Antibody Fv designs against a Weeksellaceae peptidase

Target, a Weeksellaceae peptidase or one domain of it: MSTHLYIATAKKQYGKLAKGMFVEITIRNASRPPTQKEVLEAINEKYGDKTAVNGLSLSNFDIAKQ

Starting Fv, numbered sequentially along each chain: VH: EVKLLESGGGLVQPGGSLKLSCAASGFTFSDYWMNWVRQAPGKGLEWIGEISPDGSYINYTPSLKDKFIISRDNAKNTLYLQMIKVRSEDTALYYCVRSDNDDHSFVSWGQGTLVTVSA VL: QAVVTQESALTTSPGETVTLTCRSSTGAVTEDNLANWVQEKPDHLFTGLIGGTSNRFPGVPARFSGSLIGDKAALTITGAQTEDEAIYFCALALDDSRVFGGGTKLTVL

The two are predicted to dock like this:
């Protein structure tokens, strides 16, 4: 059993998504970075629906393992 | 067209070191997680590790983390693999692999560079 | 130590549907394992087909599809063609590493 913690941080403003908005994402039992879906869902849960536009690529985020 | 070209392979003695390079073109290199994967003769594929787009985070297969150093130079569009104190079981084709930006799948592969470790 | 298991070889004919499977020694394969399918053609020419269990990469023919079937990931080729003769690897993100299966050699006769 494993736990991997990542922080995804927005690089630039895109609509409601402000530069520097970030989420912590825990990946259990899988050694990998978070996916686009996981990041966008976490952003919208933390900052409000539609903060990250649907389909926004992960290239718009810095992803850091903790 | 995405292109990945590995180089720097060759014959090396056990206990030696070797640094492999992968020249990338046809995409914005600094936006992508990159990987090294190897295939020993007659064997399956083994993931060595990955490096984040800005080079600040590197994940390795745990049993391999003391044998390899992954790095990148985004100004030169180049991925590197430093091999340390090689052993005969490190004989393999070494592949440079670009991750998909959205699910980190192994999308684009180079043709590989052969490392042969021989006494 | 985690192992990913695939059929070692399968034979099919042009026009037939064939399914390749990918099993994990650590448990059922889920969407979180990000099943990824890669094709190897001679000599050592690797191309990604499918990632995130079911997402076909651009340029991959529509006859290739990915899914979860029971506890396994699956690659289905609907209407196999002679150029589909190749070795197919799956990869899973497991607890401590990304892990490849041993590969399935598909023969199309």
């Amino acid at each position: 059993m494993s736990t991997h913690l990542y922080i995804a941080t927005a690089k630039k403003q895109y609509g409601k998504l402000a530069k520097g908005m970030f989420v912590e994402i825990t990946i259990r039992n899988a050694s990998r970075p978070p996916t686009q879906k996981e990041v966008l869902e976490a952003i919208n849960e933390k900052y409000g629906d539609k903060t990250a536009v649907n389909g926004l690529s992960l290239s718009n985020f810095d992803i850091a393992k903790q | 067209e995405v292109k990945l070209l590995e180089s720097g392979g060759g014959l090396v003695q056990p206990g030696g070191s070797l640094k492999l390079s992968c020249a990338a073109s046809g995409f914005t290199f600094s936006d992508y997680w990159m990987n090294w994967v190897r295939q020993a003769p007659g064997k399956g594929l083994e993931w060595i590790g990955e490096i984040s787009p800005d080079g600040s985070y590197i994940n390795y297969t745990p049993s391999l983390k003391d044998k390899f150093i992954i790095s990148r130079d985004n100004a030169k569009n180049t991925l590197y693999l430093q091999m340390i104190k090689v052993r005969s079981e490190d004989t393999a084709l070494y592949y440079c692999v670009r991750s998909d930006n959205d699910d980190h799948s192994f999308v684009s592969w180079g043709q590989g560079t052969l490392v042969t470790v021989s006494a | 130590q985690a192992v990913v298991t695939q059929e070692s070889a399968l034979t099919t004919s042009p026009g037939e549907t064939v399914t390749l499977t990918c099993r994990s020694s650590t448990g059922a394969v889920t969407e979180d394992n990000l099943a990824n399918w890669v094709q190897e053609k001679p000599d050592h020419l690797f191309t990604g087909l499918i990632g995130g269990t079911s997402n076909r990469f651009p340029g991959v023919p529509a006859r290739f599809s990915g899914s979860l079937i029971g506890d396994k990931a699956a690659l289905t080729i609907t209407g196999a063609q002679t150029e589909d003769e190749a070795i197919y690897f799956c990869a899973l993100a497991l607890d401590d590493s990304r892990v490849f299966g041993g590969g399935t050699k598909l023969t199309v006769l």

All structures and binding effects here are computed predictions, not experimental measurements.

Design 1. Heavy-chain S to L at position 52 leaves predicted affinity essentially unchanged. In CDR-H2, S52 has no stable target contact, and leucine only grazes target I63, A64 and K65. Heavy-chain D31 gains a salt bridge to target K11, and heavy-chain D54 no longer lies near the like charge of target D62, without net benefit. The starting Fv remains the baseline.

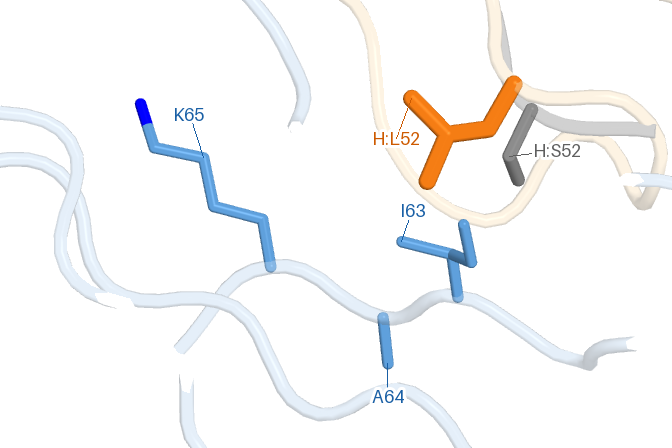
Heavy-chain S to L at position 52 beside target I63, A64 and K65, with the old side chain gray, the new one orange and target residues blue. Here and below, any dashes link polar atoms that lie close in one sampled model; the description keeps to bonds found in a majority of the models.

Design 2. Heavy-chain N to S at position 59 comes with light-chain L to K at 34 and L to F at 94. The modelled interface deteriorates sharply. In the baseline, light-chain L34 (CDR-L1) rests against target R32 and T35, light-chain L94 (CDR-L3) makes a backbone hydrogen bond with target S31, and heavy-chain N59 has no lasting contact. Lysine may be repelled by target R32, but no reliable pose emerges to test this.

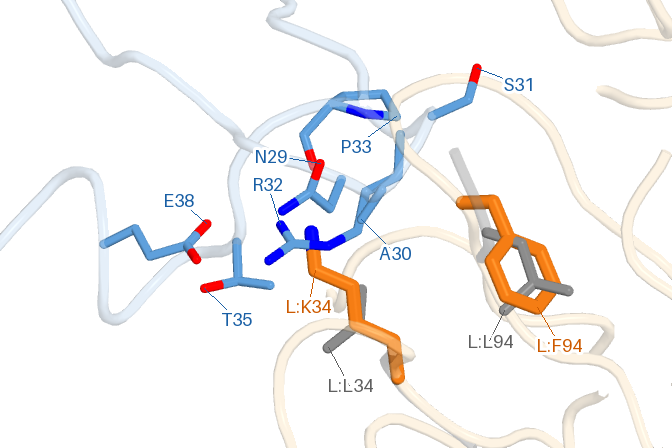
Light-chain L to K at 34 and L to F at 94, overlaid on the baseline pose near target S31, R32 and T35.

Design 3. With light-chain L to P at position 34 and D to N at 95, predicted affinity decreases greatly. Baseline D95, in CDR-L3, hydrogen-bonds to the backbone of target M1 and lies against target S2 and N29. Asparagine removes its charge, while proline could distort CDR-L1 and disturb packing on target R32. The pose is uncertain, and the effects cannot be separated.

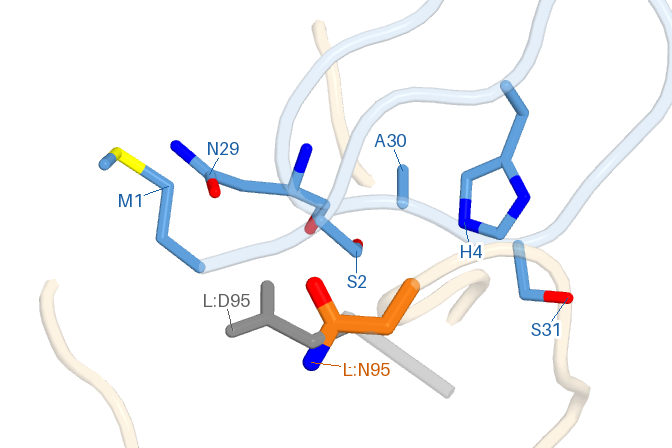
Light-chain D to N at 95, overlaid on the baseline pose near target M1, S2 and N29.

Design 4. Light-chain L to G at position 34 and S to Q at 97 are combined, and predicted affinity decreases. Glycine removes the side chain that meets target R32 and T35, whereas S97 only brushes target S31. Lost packing is a plausible cause, though the complex cannot be placed with confidence.

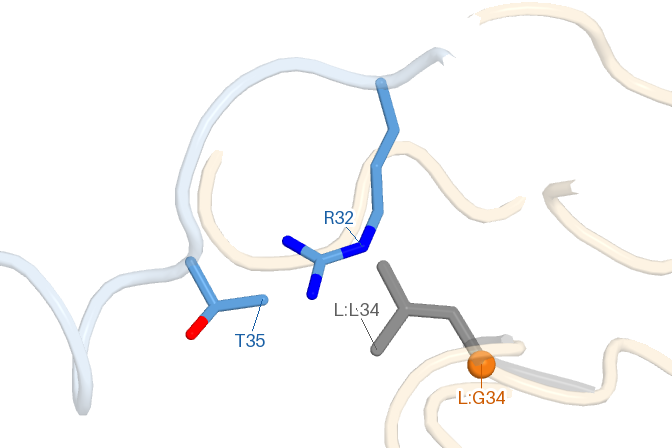
Light-chain L to G at 34, overlaid on the baseline pose beside target R32 and T35.

Design 5. The substitutions are heavy-chain N to Y at position 59, light-chain D to T at 32 and light-chain L to A at 34. The modelled interface deteriorates severely. Baseline light-chain D32 forms a salt bridge and a backbone hydrogen bond with target R32, while sitting near the like-charged target E38. Threonine cannot form that bridge, and alanine offers less packing surface than leucine. Both may matter, but there is no dependable pose.

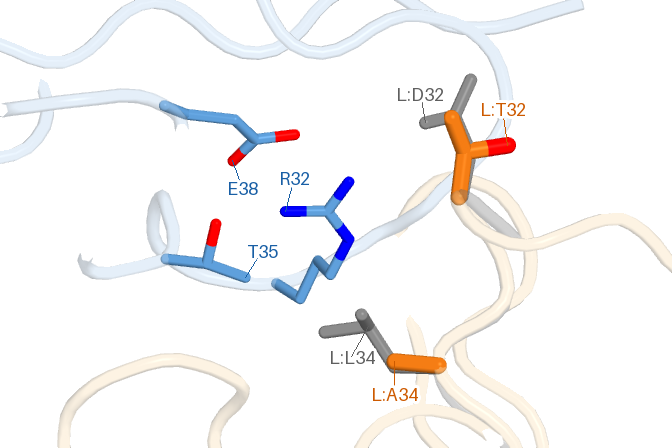
Light-chain D to T at 32 and L to A at 34, overlaid on the baseline pose near target R32, T35 and E38.

Design 6. Light-chain L to F at position 94, alone, causes a large decrease in predicted affinity. The hydrogen bond from L94 to target S31 uses backbone atoms that phenylalanine also has, yet no convincing pose results. The side chain's shape may help position the loop. This substitution could be enough to account for design 2.

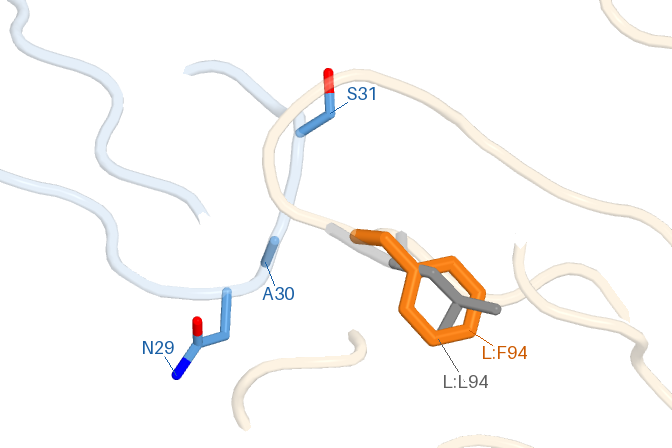
Light-chain L to F at 94, overlaid on the baseline pose near target N29, A30 and S31.

Design 7. Heavy-chain Y to L at position 57, alone, causes a large increase in predicted affinity. In CDR-H2, tyrosine packs only against target K65, whereas leucine also reaches target Y6, I63 and A64. The smaller, branched side chain appears to fit this largely nonpolar strand surface better. Elsewhere, heavy-chain N101 gains packing on target L58 and light-chain D95 on target M1, while heavy-chain D102 loses packing on target Q36. This becomes the baseline.

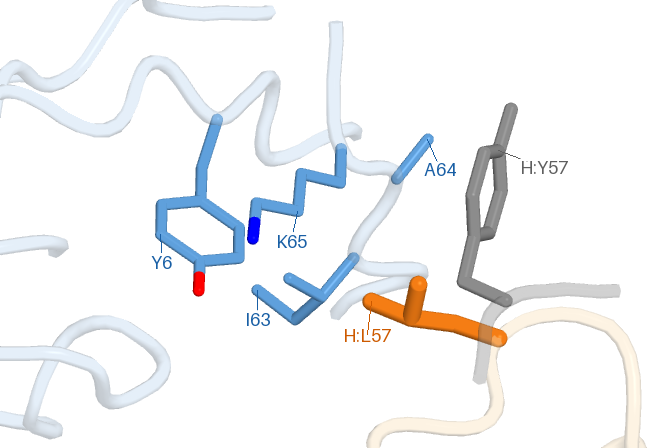
Heavy-chain Y to L at 57 with target Y6, I63, A64 and K65.

Design 8. After light-chain A to S at position 93, the modelled interface deteriorates. Both CDR-L3 residues pack against target R32, though light-chain D95 now loses its packing on target S2. A hydroxyl may suit this spot less well than a plain methyl group, but the contacts explain little.

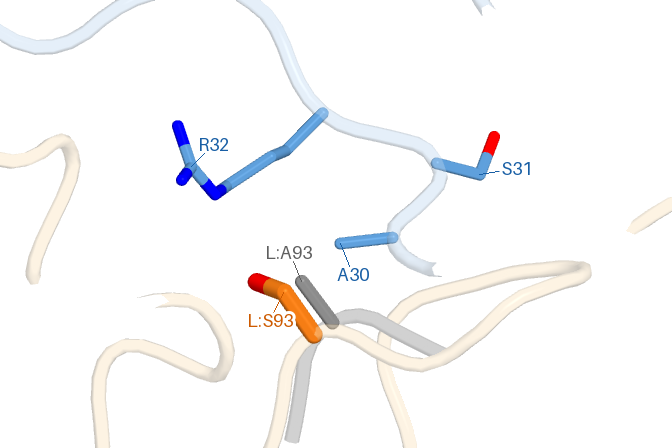
Light-chain A to S at 93 with target A30, S31 and R32.

Design 9. Heavy-chain N to W at position 101 is paired with light-chain D to E at 95. Predicted affinity decreases steeply. In CDR-H3, N101 packs on target L58 and shares a backbone hydrogen bond with it; tryptophan instead lies against target S57. Glutamate keeps the hydrogen bond to target S2 and packing on N29 but loses M1. Heavy-chain W33, L57 and D102 also lose contacts with target I63, Y6 and Q36, respectively, suggesting that the added bulk shifts the interface.

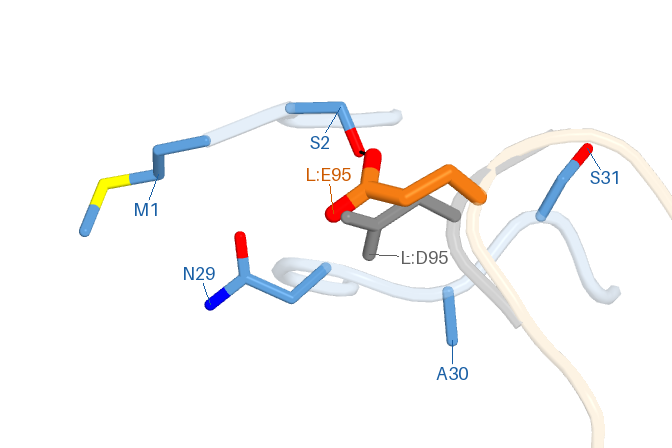
Light-chain D to E at 95 with target M1, S2 and N29.

Design 10. Heavy-chain N to D at position 101 joins light-chain A to N at 93 and L to V at 94. The modelled interface deteriorates markedly. The substitutions put a charge beside nonpolar target L58, a larger polar group beside target R32, and a beta-branched residue at the backbone link to target S31. Without a trustworthy pose, none can be singled out.

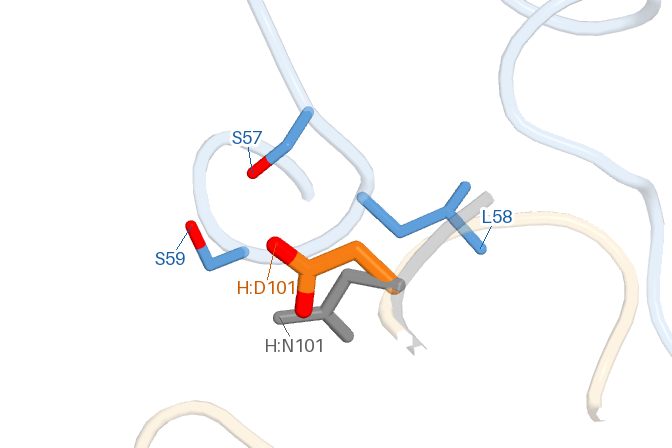
Heavy-chain N to D at 101, overlaid on the baseline pose near target S57, L58 and S59.

Design 11. For light-chain D to N at position 32 with N to L at 33, predicted affinity decreases. N32 keeps the backbone hydrogen bond to target R32 and adds hydrogen bonds to that residue and the target R28 backbone, but has no salt bridge. Position 33 only skims target N29 and A30 either way. Neutral hydrogen bonds may not replace an ion pair here, although L33 could also contribute.

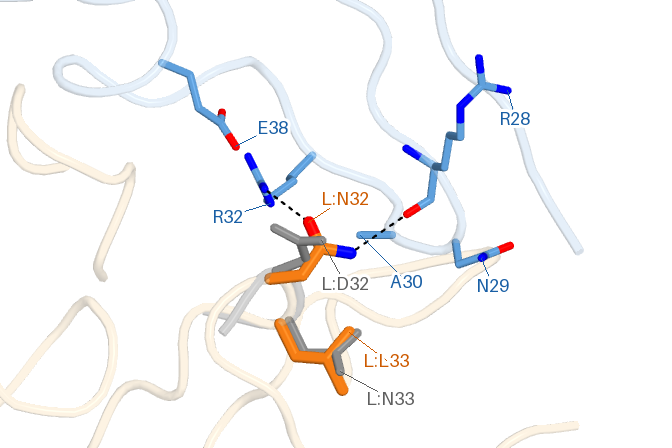
Light-chain D to N at 32 and N to L at 33 with target R28, N29, A30, R32 and E38.

Design 12. For heavy-chain D to I at position 102 with light-chain S to G at 97, predicted affinity increases. I102, in CDR-H3, keeps the backbone hydrogen bond with target Q36, and G97 stays at the fringe of target S31. Light-chain D95 gains a hydrogen bond to the target A30 backbone. Removing an unpaired charge or relaxing CDR-L3 could be responsible. Both substitutions enter the baseline.

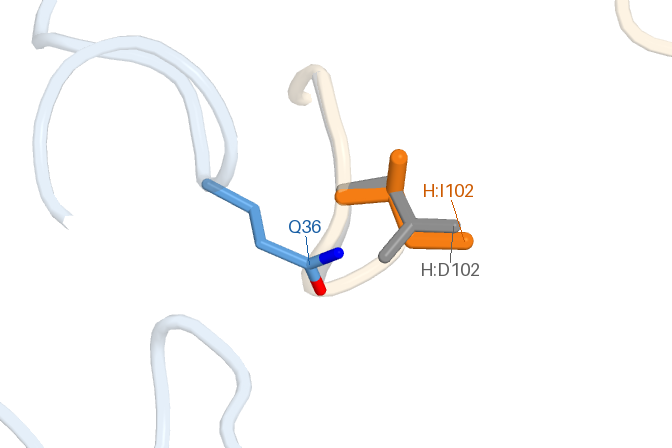
Heavy-chain D to I at 102 beside target Q36.

Design 13. Heavy-chain D to N at position 54 and S to A at 105 accompany light-chain D to K at 32. The modelled interface improves. Light-chain K32 retains the backbone hydrogen bond to target R32 and trades the salt bridge with it for one with target E38, formerly a like-charge neighbor. Heavy-chain N54 removes the charge near target D62, while position 105 still makes no steady contact. Heavy-chain D31 gains a salt bridge to target K11, and light-chain D95 loses packing on target S2. Better charge matching is a likely explanation, though no substitution is isolated. All three are carried forward.

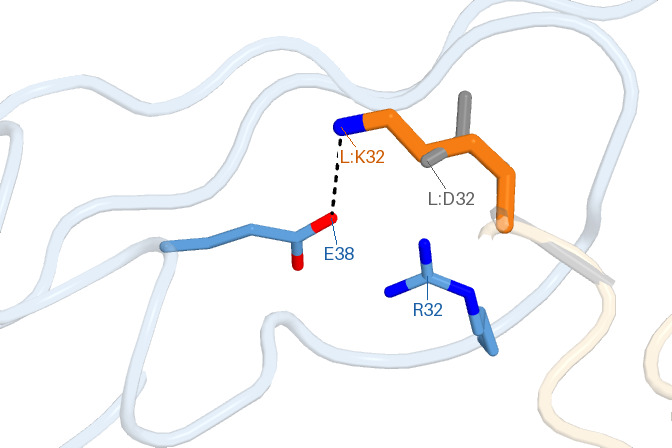
Light-chain D to K at 32 with target R32 and E38.

Design 14. Heavy-chain S to N at position 56 plus light-chain D to N at 95 leaves predicted affinity about level. Position 56 loses a marginal contact with target I63. N95 keeps hydrogen bonds to target S2 and A30 and packing on N29, but drops the bond to M1. Its charge seems dispensable, which points toward proline as the problem in design 3, albeit on a different baseline. Neither substitution is kept.

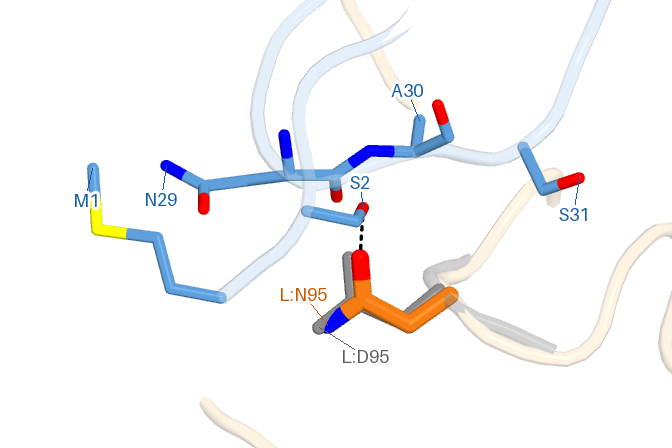
Light-chain D to N at 95 with target M1, S2, N29, A30 and S31.

Design 15. With heavy-chain I to F at position 102 and light-chain A to R at 93, predicted affinity decreases drastically. Arginine would bring bulk and positive charge against target R32, and phenylalanine might disturb the backbone bond to target Q36. The pose is unresolved, so both explanations are tentative.

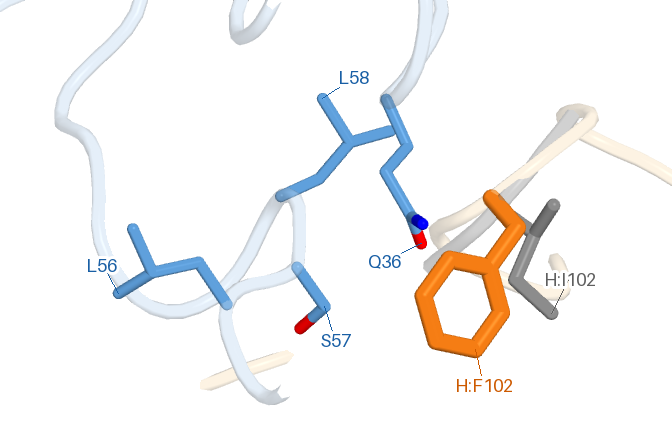
Heavy-chain I to F at 102, overlaid on the baseline pose near target Q36, L56, S57 and L58.

Design 13 is the best overall, with a confidently modelled interface and much higher predicted affinity than the start. It carries heavy-chain N54, L57, I102 and A105, and light-chain K32 and G97.

Final Fv: VH: EVKLLESGGGLVQPGGSLKLSCAASGFTFSDYWMNWVRQAPGKGLEWIGEISPNGSLINYTPSLKDKFIISRDNAKNTLYLQMIKVRSEDTALYYCVRSDNIDHAFVSWGQGTLVTVSA VL: QAVVTQESALTTSPGETVTLTCRSSTGAVTEKNLANWVQEKPDHLFTGLIGGTSNRFPGVPARFSGSLIGDKAALTITGAQTEDEAIYFCALALDDGRVFGGGTKLTVL

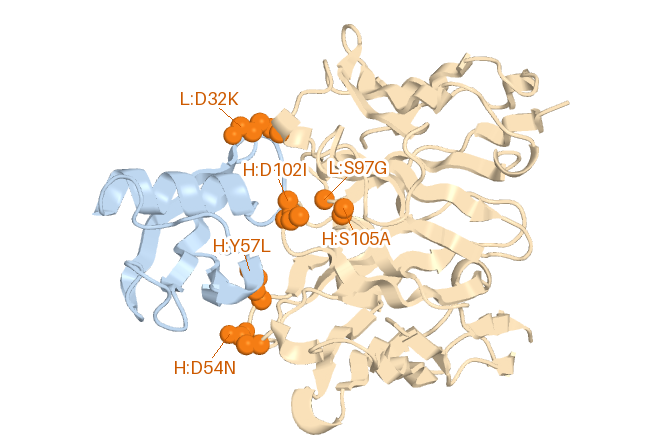
The final complex, with the target pale blue, the binder pale orange and side chains that differ from the start as orange spheres.

The predictions most clearly favor leucine over tyrosine at heavy-chain 57, against target Y6, I63, A64 and K65. Around the target loop from S31 to T35, they favor keeping light-chain L34, A93 and L94, while heavy-chain W33, E50 and H104, never varied, cover target P33. Heavy-chain N101 and I102 supply backbone hydrogen bonds to target L58 and Q36, and light-chain 95 appears to suit a short polar residue, D or N.

On evidence from combined substitutions, they also favor charge partners for target E38 and K11, provided by light-chain K32 and heavy-chain D31, and neutral residues at heavy-chain 54 and 102. They disfavor serine at light-chain 93 and phenylalanine at light-chain 94. Less certainly, they argue against replacing light-chain L34, leaving light-chain 32 uncharged, or placing aromatic bulk at heavy-chain 101 or 102.